# Side-chain replacements in a minibinder against a Deinococcus PIN domain protein

The target is a PIN domain-containing protein from Deinococcus.

Target sequence: MTSCIDTNVLSALLAAEPTAPAIAKALNTLRRAGPLIIHGSVYAELLAAPGNTQDHLGFLLQRGQIQVDWNTSEPVWQMSGQAYGRYAGRRAKSGGGPPRRILADFLIGAHALSLGATLVTLDETHYRTAYPALSLIIP

Starting binder: SRERRAKLRRLRAILDELFALPPTDKARIEELMAEFERVHDELAAELAEAGLEESDEGRDLRFLKGEFIFFEESIEEFEAEEAARQ

Here is the predicted structure of the unmutated complex.
Amino acid sequence: MTSCIDTNVLSALLAAEPTAPAIAKALNTLRRAGPLIIHGSVYAELLAAPGNTQDHLGFLLQRGQIQVDWNTSEPVWQMSGQAYGRYAGRRAKSGGGPPRRILADFLIGAHALSLGATLVTLDETHYRTAYPALSLIIP
Amino acid sequence: SRERRAKLRRLRAILDELFALPPTDKARIEELMAEFERVHDELAAELAEAGLEESDEGRDLRFLKGEFIFFEESIEEFEAEEAARQ
Repeated sequence: MTSCIDTNVLSALLAAEPTAPAIAKALNTLRRAGPLIIHGSVYAELLAAPGNTQDHLGFLLQRGQIQVDWNTSEPVWQMSGQAYGRYAGRRAKSGGGPPRRILADFLIGAHALSLGATLVTLDETHYRTAYPALSLIIP
Repeated sequence: SRERRAKLRRLRAILDELFALPPTDKARIEELMAEFERVHDELAAELAEAGLEESDEGRDLRFLKGEFIFFEESIEEFEAEEAARQ
């Protein structure tokens, strides 16, 4: 069983937030069941956070045996764009103003679906709405 | 400070060894984990007293703690799996 990891999960672990032990336990269990993978956008978001360095991320990825998928297939791009379009359309119809989510939020879900993977996240509400068929784990 | 960076380097060295050890080397793992916690707590107290929790040293310490938590949970799970098989 392949598992994909959302940015907020690894951020909480790297910052030693109170949820870090539960996250570590969940990732260790899932690693024994199959590969742990992150989309390239997750890597970029982690690196963008103040205080994180490539060395920090390199240690985390090595120690967790987490692979980065640097290649995004055309179907993943198409699915992401369509999901974002539906989200933006719903907001426009409801008078909600400019979209508050960015395309990366949709890439992460589309990537996990394309792999037939489960997505580990702390923010399941977005993914349940955008990708109803996506299997989710909340640590 | 030179002393605080030495403690950070020691914490890094401890993690390097922990991740390299076979999970069955319980005595060495326990010894290293105890040292990590002792040095971590000493450094955390020093940074708090100096008001440096949000310095580069403070962020580095939190990162090392996150890695340690990851290791700690992996060992607890390994031991639970061993017990369940017996």

All structures and changes in binding described here are computed predictions, unconfirmed by experiment.

## R59W

The first variant puts tryptophan in place of R59, on the binder's third helix, which only grazes target loop residues P50 and G51. It ranks lower than the starting design, which remains the incumbent, the best design so far. The variant cannot be placed reliably on the target, so contacts offer no explanation.

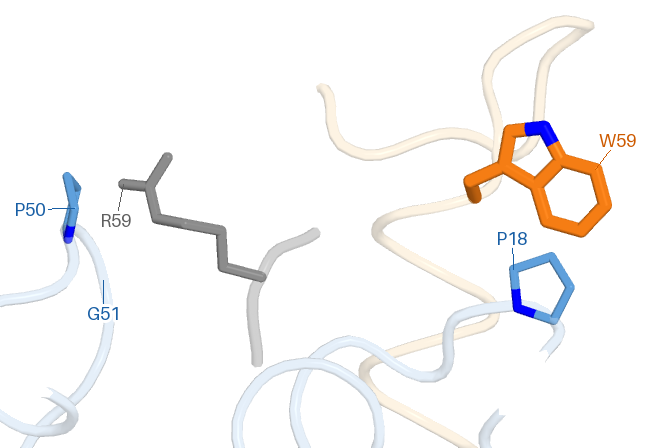
R59W overlaid on the earlier pose near target P18, P50 and G51, with the old side chain gray, the new one orange and target residues blue. In every panel, a dashed line is a polar contact in that particular model; the text follows the consensus of the predictions, so the two can differ.

## F19I

F19, on the binder's first helix, rests against target R63. Replacing it with isoleucine is predicted to be damaging. I19 still meets R63, but a short, branched side chain may cover the arginine less well than a flat ring.

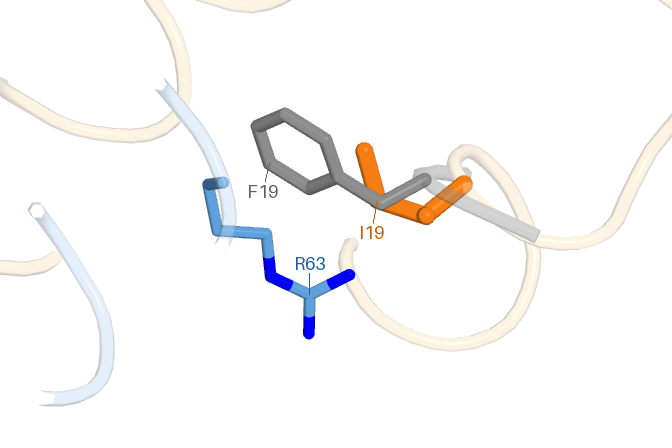
F19I beside target R63.

## F70Y

Binder F70, on helix 3, lies among target L13, A24, L27, N28, R63 and G64. With tyrosine here, predicted affinity is higher, and the variant becomes the incumbent. Y70 gives up L13 and R63 but forms hydrogen bonds to target R31 and the G64 backbone, plus a backbone hydrogen bond with N28. These bonds may help a bulky ring settle into a partly polar site.

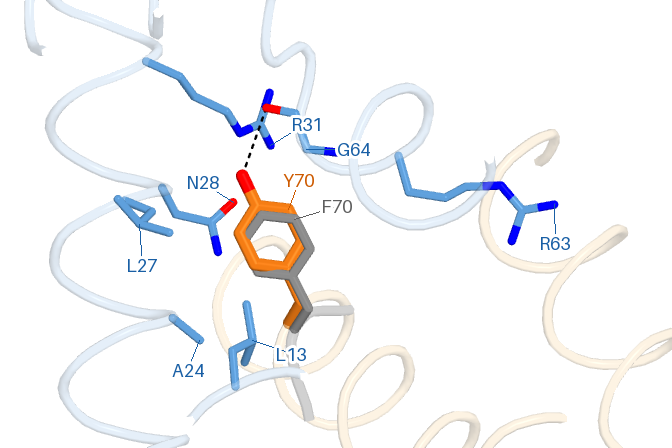
F70Y among target A24, L27, N28, R31 and G64.

## S74Q

One turn along the helix, binder S74 brushes target N28, R31 and R32. Glutamine in its place ranks lower. Q74 makes only glancing contacts, while binder Y70 loses its hydrogen bonds, suggesting that the longer side chain disturbs its neighbor.

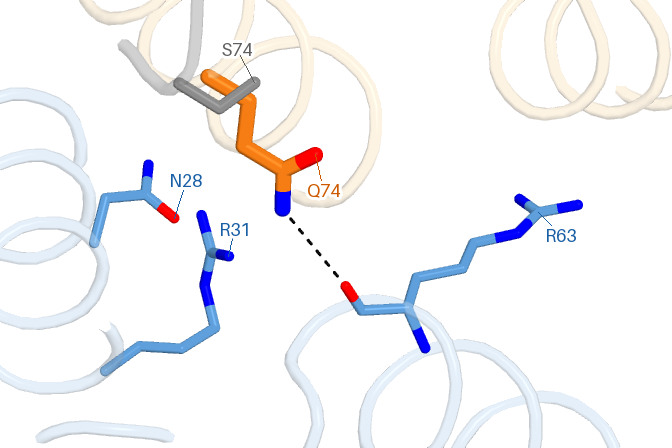
S74Q near target N28, R31 and R63.

## Y70R

Arginine replaces binder Y70, which sits against target A24, L27, N28 and G64 and bonds to R31. Predicted affinity is far lower, and no dependable pose emerges. A positive charge is probably ill suited to a partly hydrophobic site flanked by target arginines.

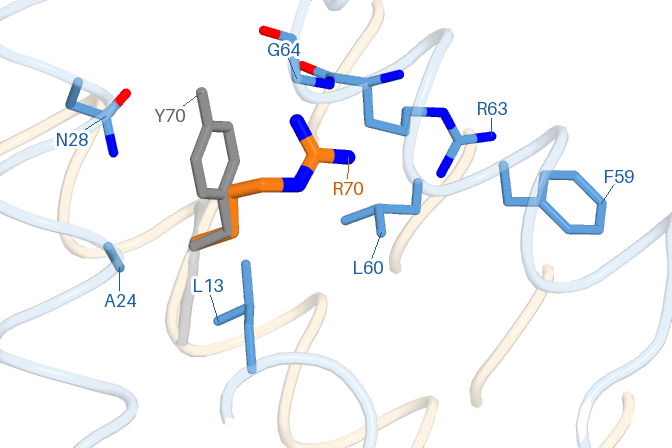
Y70R overlaid on the earlier pose near target L13, A24, N28 and R63.

## Y70N

The same tyrosine, with its ring against target A24 and L27, now becomes asparagine. This variant ranks far lower, and its placement is uncertain. A short polar amide likely cannot supply the nonpolar surface that the ring offers.

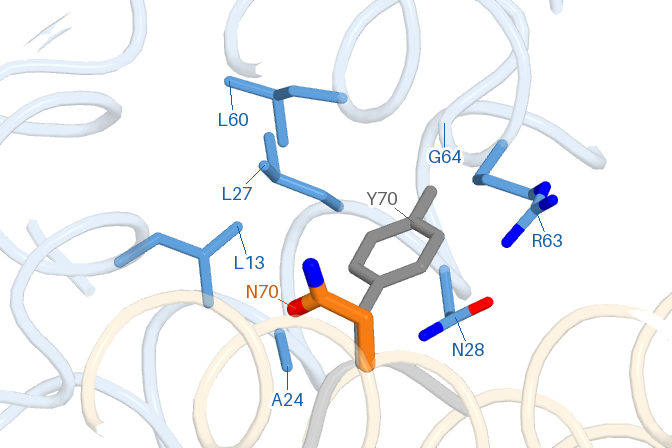
Y70N overlaid on the earlier pose near target A24, L27 and N28.

## Y70E and E81M

Glutamate replaces binder Y70 at the site around target A24, while methionine replaces binder E81, which forms a salt bridge with target R32. The pair is predicted to be severely damaging and yields no trustworthy pose. Burying a charge and removing a salt bridge could both contribute, but their effects cannot be separated.

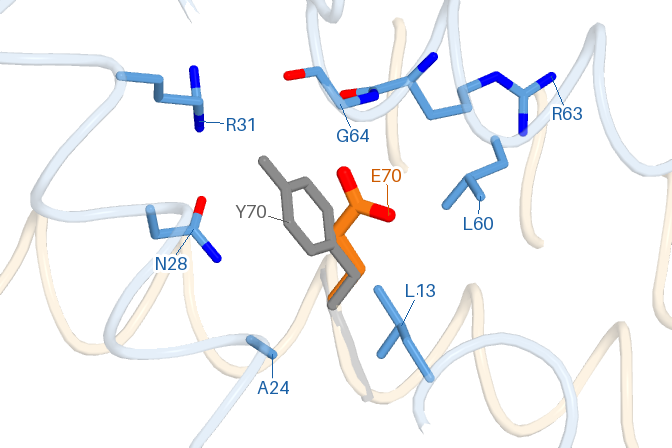
Y70E overlaid on the earlier pose near target A24, N28, R31 and R63.

## Y70L

Leucine takes the place of binder Y70, the hydrogen-bonding partner of target N28, R31 and G64. The variant ranks higher and becomes the incumbent. L70 touches target A24 and R63 without those bonds, and binder E81 no longer rests against target R32. The contacts alone do not explain the gain, though a compact hydrophobic side chain may fit more easily than either ring.

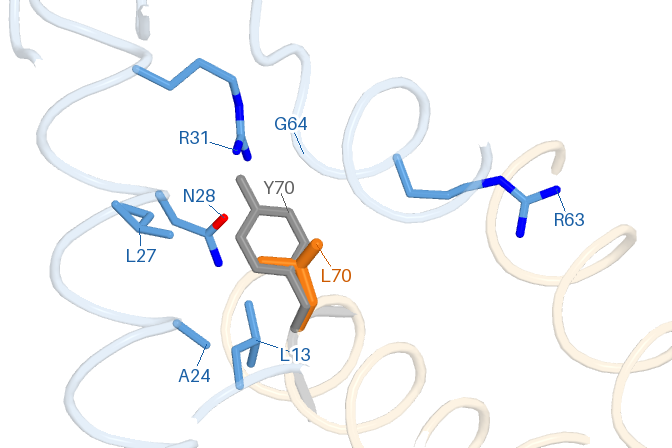
Y70L among target A24, N28, R31, R63 and G64.

## F63S and E67R

Two helix 3 residues change together. F63, against target L14, H56 and F59, becomes serine. E67, which touches target F59 and forms a salt bridge with target R63, becomes arginine. Predicted affinity is much lower, with no reliable model of the complex. Charge repulsion from R63 is a plausible cause, although the serine may also matter.

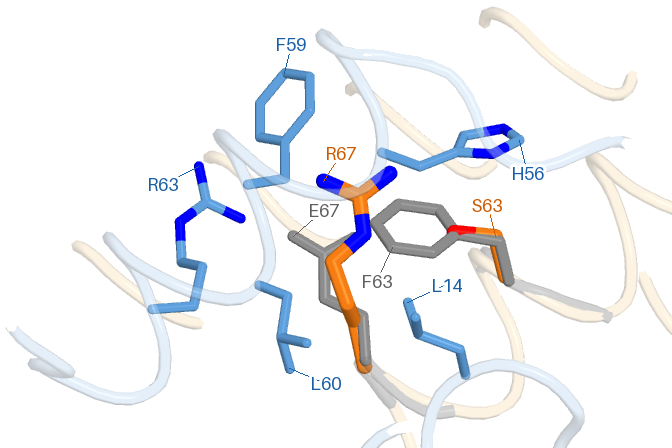
F63S and E67R overlaid on the earlier pose near target L14, H56, F59 and R63.

## E67D

This replacement shortens binder E67, the partner of target F59 and R63, while preserving its charge. It is predicted to be damaging. D67 keeps the salt bridge, but both it and binder R12 lose contact with target F59. Glutamate's extra length appears to matter along with its charge.

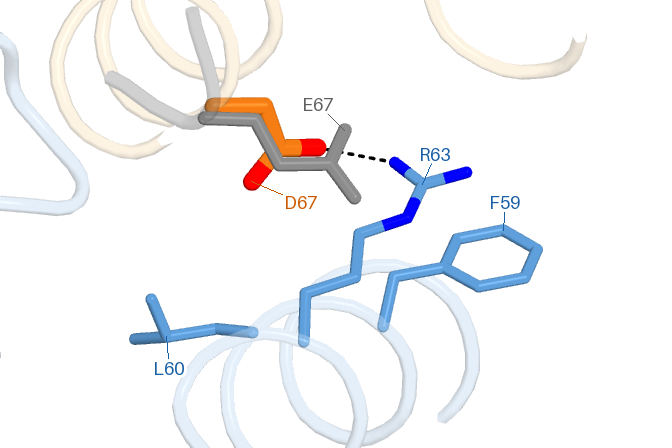
E67D beside target F59, L60 and R63.

## D16W

On helix 1, binder D16 makes another salt bridge with target R63. A variant with tryptophan here ranks far lower. W16 lies against target F59, while binder R12 loses that contact and moves away from the like charge of R63. The new packing and reduced repulsion apparently cannot repay the lost interactions.

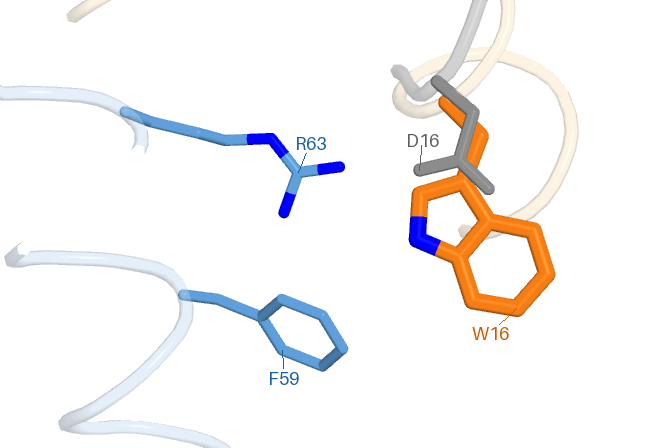
D16W beside target F59 and R63.

## F19D and G66M

Binder F19, against target R63, becomes aspartate, and G66 on helix 3, just within reach of target L13 and A16, becomes methionine. The pair is predicted to be tolerated, ranking about level with the incumbent, and is not carried forward.

D19 forms a salt bridge with R63 as binder D16 loses its own. M66 reaches target L13, L14 and F59, while binder R12 leaves F59. These exchanges may roughly cancel, even with extra contacts from binder L70 and E73.

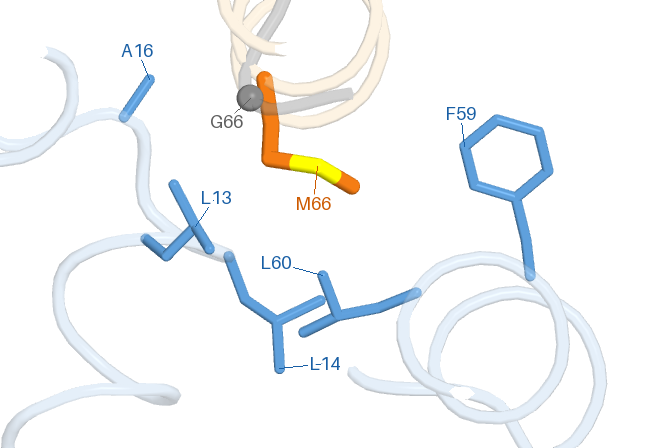
G66M near target L13, L14, A16 and F59.

## R59F and L70S

Phenylalanine replaces binder R59, now touching target G51, and serine replaces binder L70, which meets target A24 and R63. The variant ranks far lower and adopts a different pose. The new phenylalanine lies against target F59, L60 and R63, while S70 only skims target K25 and T29. Losing a hydrophobic anchor at 70 may let the binder shift, but neither replacement is tested alone.

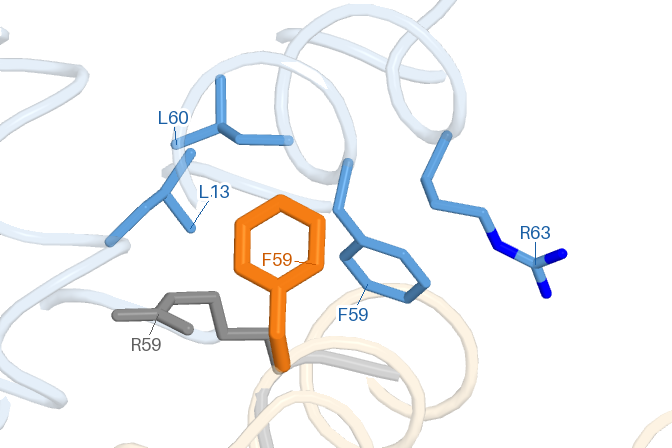
R59F near target F59, L60 and R63, with the earlier binder overlaid on the new pose.

## F63A and E73D

Binder F63, against target L14, H56 and F59, becomes alanine, and E73, further along helix 3 against target A24 and K25, becomes aspartate. The pair is predicted to be strongly advantageous, and both replacements enter the incumbent.

A63 keeps contact with H56, and its backbone forms a hydrogen bond with that of L14. D73 retains A24 and K25 and adds a hydrogen bond to target N28. Target H56 also gains a hydrogen bond from binder R12 and packing from binder L64, although L70 loses target R63. Smaller side chains may let the helix sit closer, but the credit belongs to the pair.

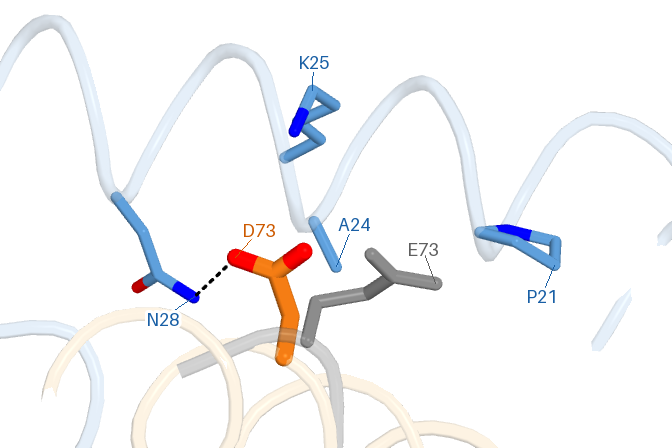
E73D among target P21, A24, K25 and N28.

## F19E and R62N

Glutamate replaces binder F19, beside target R63, and asparagine replaces R62 on helix 3, beside target A15. Predicted affinity is lower. E19 forms a salt bridge with R63 and a hydrogen bond with target Q62, N62 touches target A15 and A16, and binder E67 gains packing. However, binder R12 and L64 lose their contacts with target H56, which may outweigh these additions.

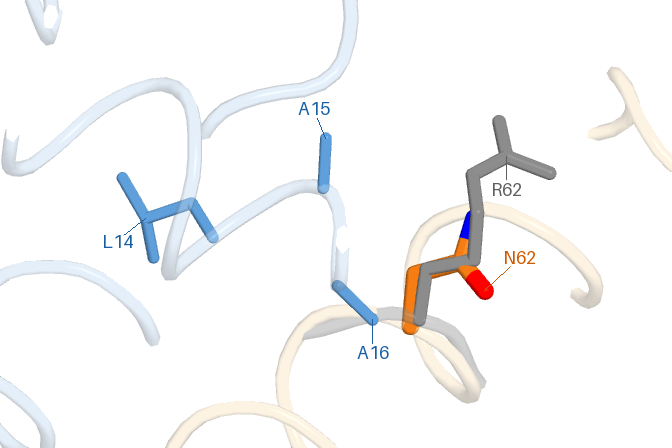
R62N beside target L14, A15 and A16.

## R59H

In the incumbent, binder R59 rests on target P50 and G51. Histidine here is predicted to be tolerated, with no clear change in rank, so the incumbent stays. H59 keeps only G51, and binder E67 loses its packing against target R63. Arginine's full reach along this loop seems dispensable.

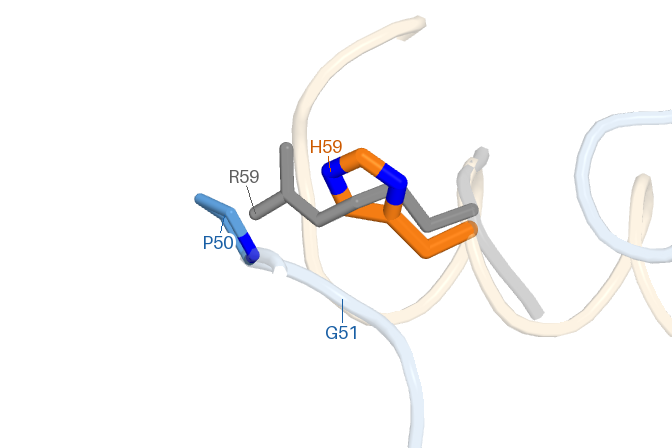
R59H beside target P50 and G51.

## I69Y

Binder I69, on helix 3, covers target A20 and P21. Tyrosine leaves predicted affinity about the same and is not adopted. Y69 covers the same residues, while binder R62 gains target A16 and binder D73 loses target A24. Either side chain probably offers enough nonpolar surface for this patch.

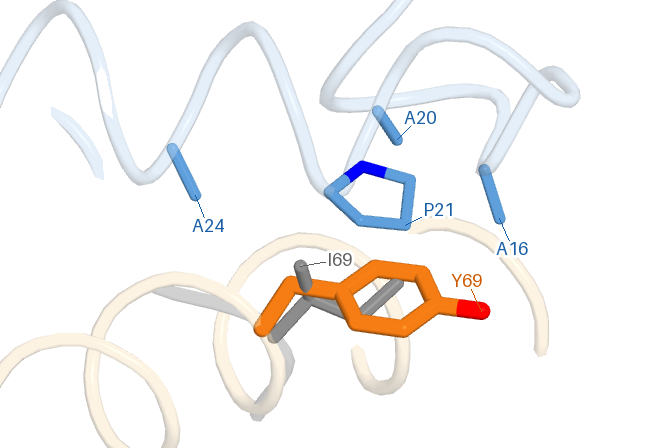
I69Y near target A16, A20, P21 and A24.

## The design with F63A, F70L and E73D

The best design overall carries F63A, F70L and E73D, and it ranks far higher than the start.

Final binder: SRERRAKLRRLRAILDELFALPPTDKARIEELMAEFERVHDELAAELAEAGLEESDEGRDLRALKGEFILFEDSIEEFEAEEAARQ

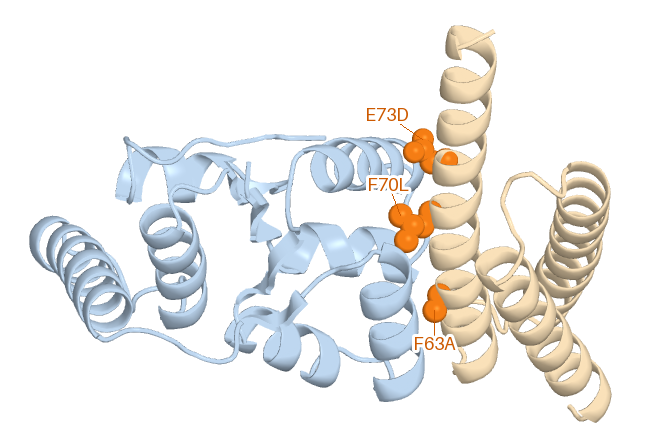
The whole final complex, with the target pale blue, the binder pale orange and side chains that differ from the start as orange spheres.

## What the predictions favor

Helix 3 carries most of this confidently modelled interface. At binder position 70, the predictions favor a compact hydrophobic residue: leucine ranks above tyrosine, and tyrosine above phenylalanine. Arginine and asparagine rank far lower, as do paired replacements that include glutamate or serine there. Alanine at 63 and aspartate at 73 are favored together, with hydrogen bonds to target L14 and N28.

The target's arginines are best met by acids. Binder D16 and E67 pair with target R63, with glutamate preferred to aspartate at 67, and phenylalanine at 19 covers that arginine. Binder E77 and E81 pair with target R32, though neither is varied alone. Binder R12, D60, A63 and L64 gather around target H56, an arrangement that appears worth preserving.

Binder position 59 accepts histidine and 69 accepts tyrosine, without predicted gain. The predictions argue against tryptophan at 16 or 59, isoleucine at 19, glutamine at 74, and serine at 63 combined with arginine at 67. A new contact should always be weighed against those it displaces.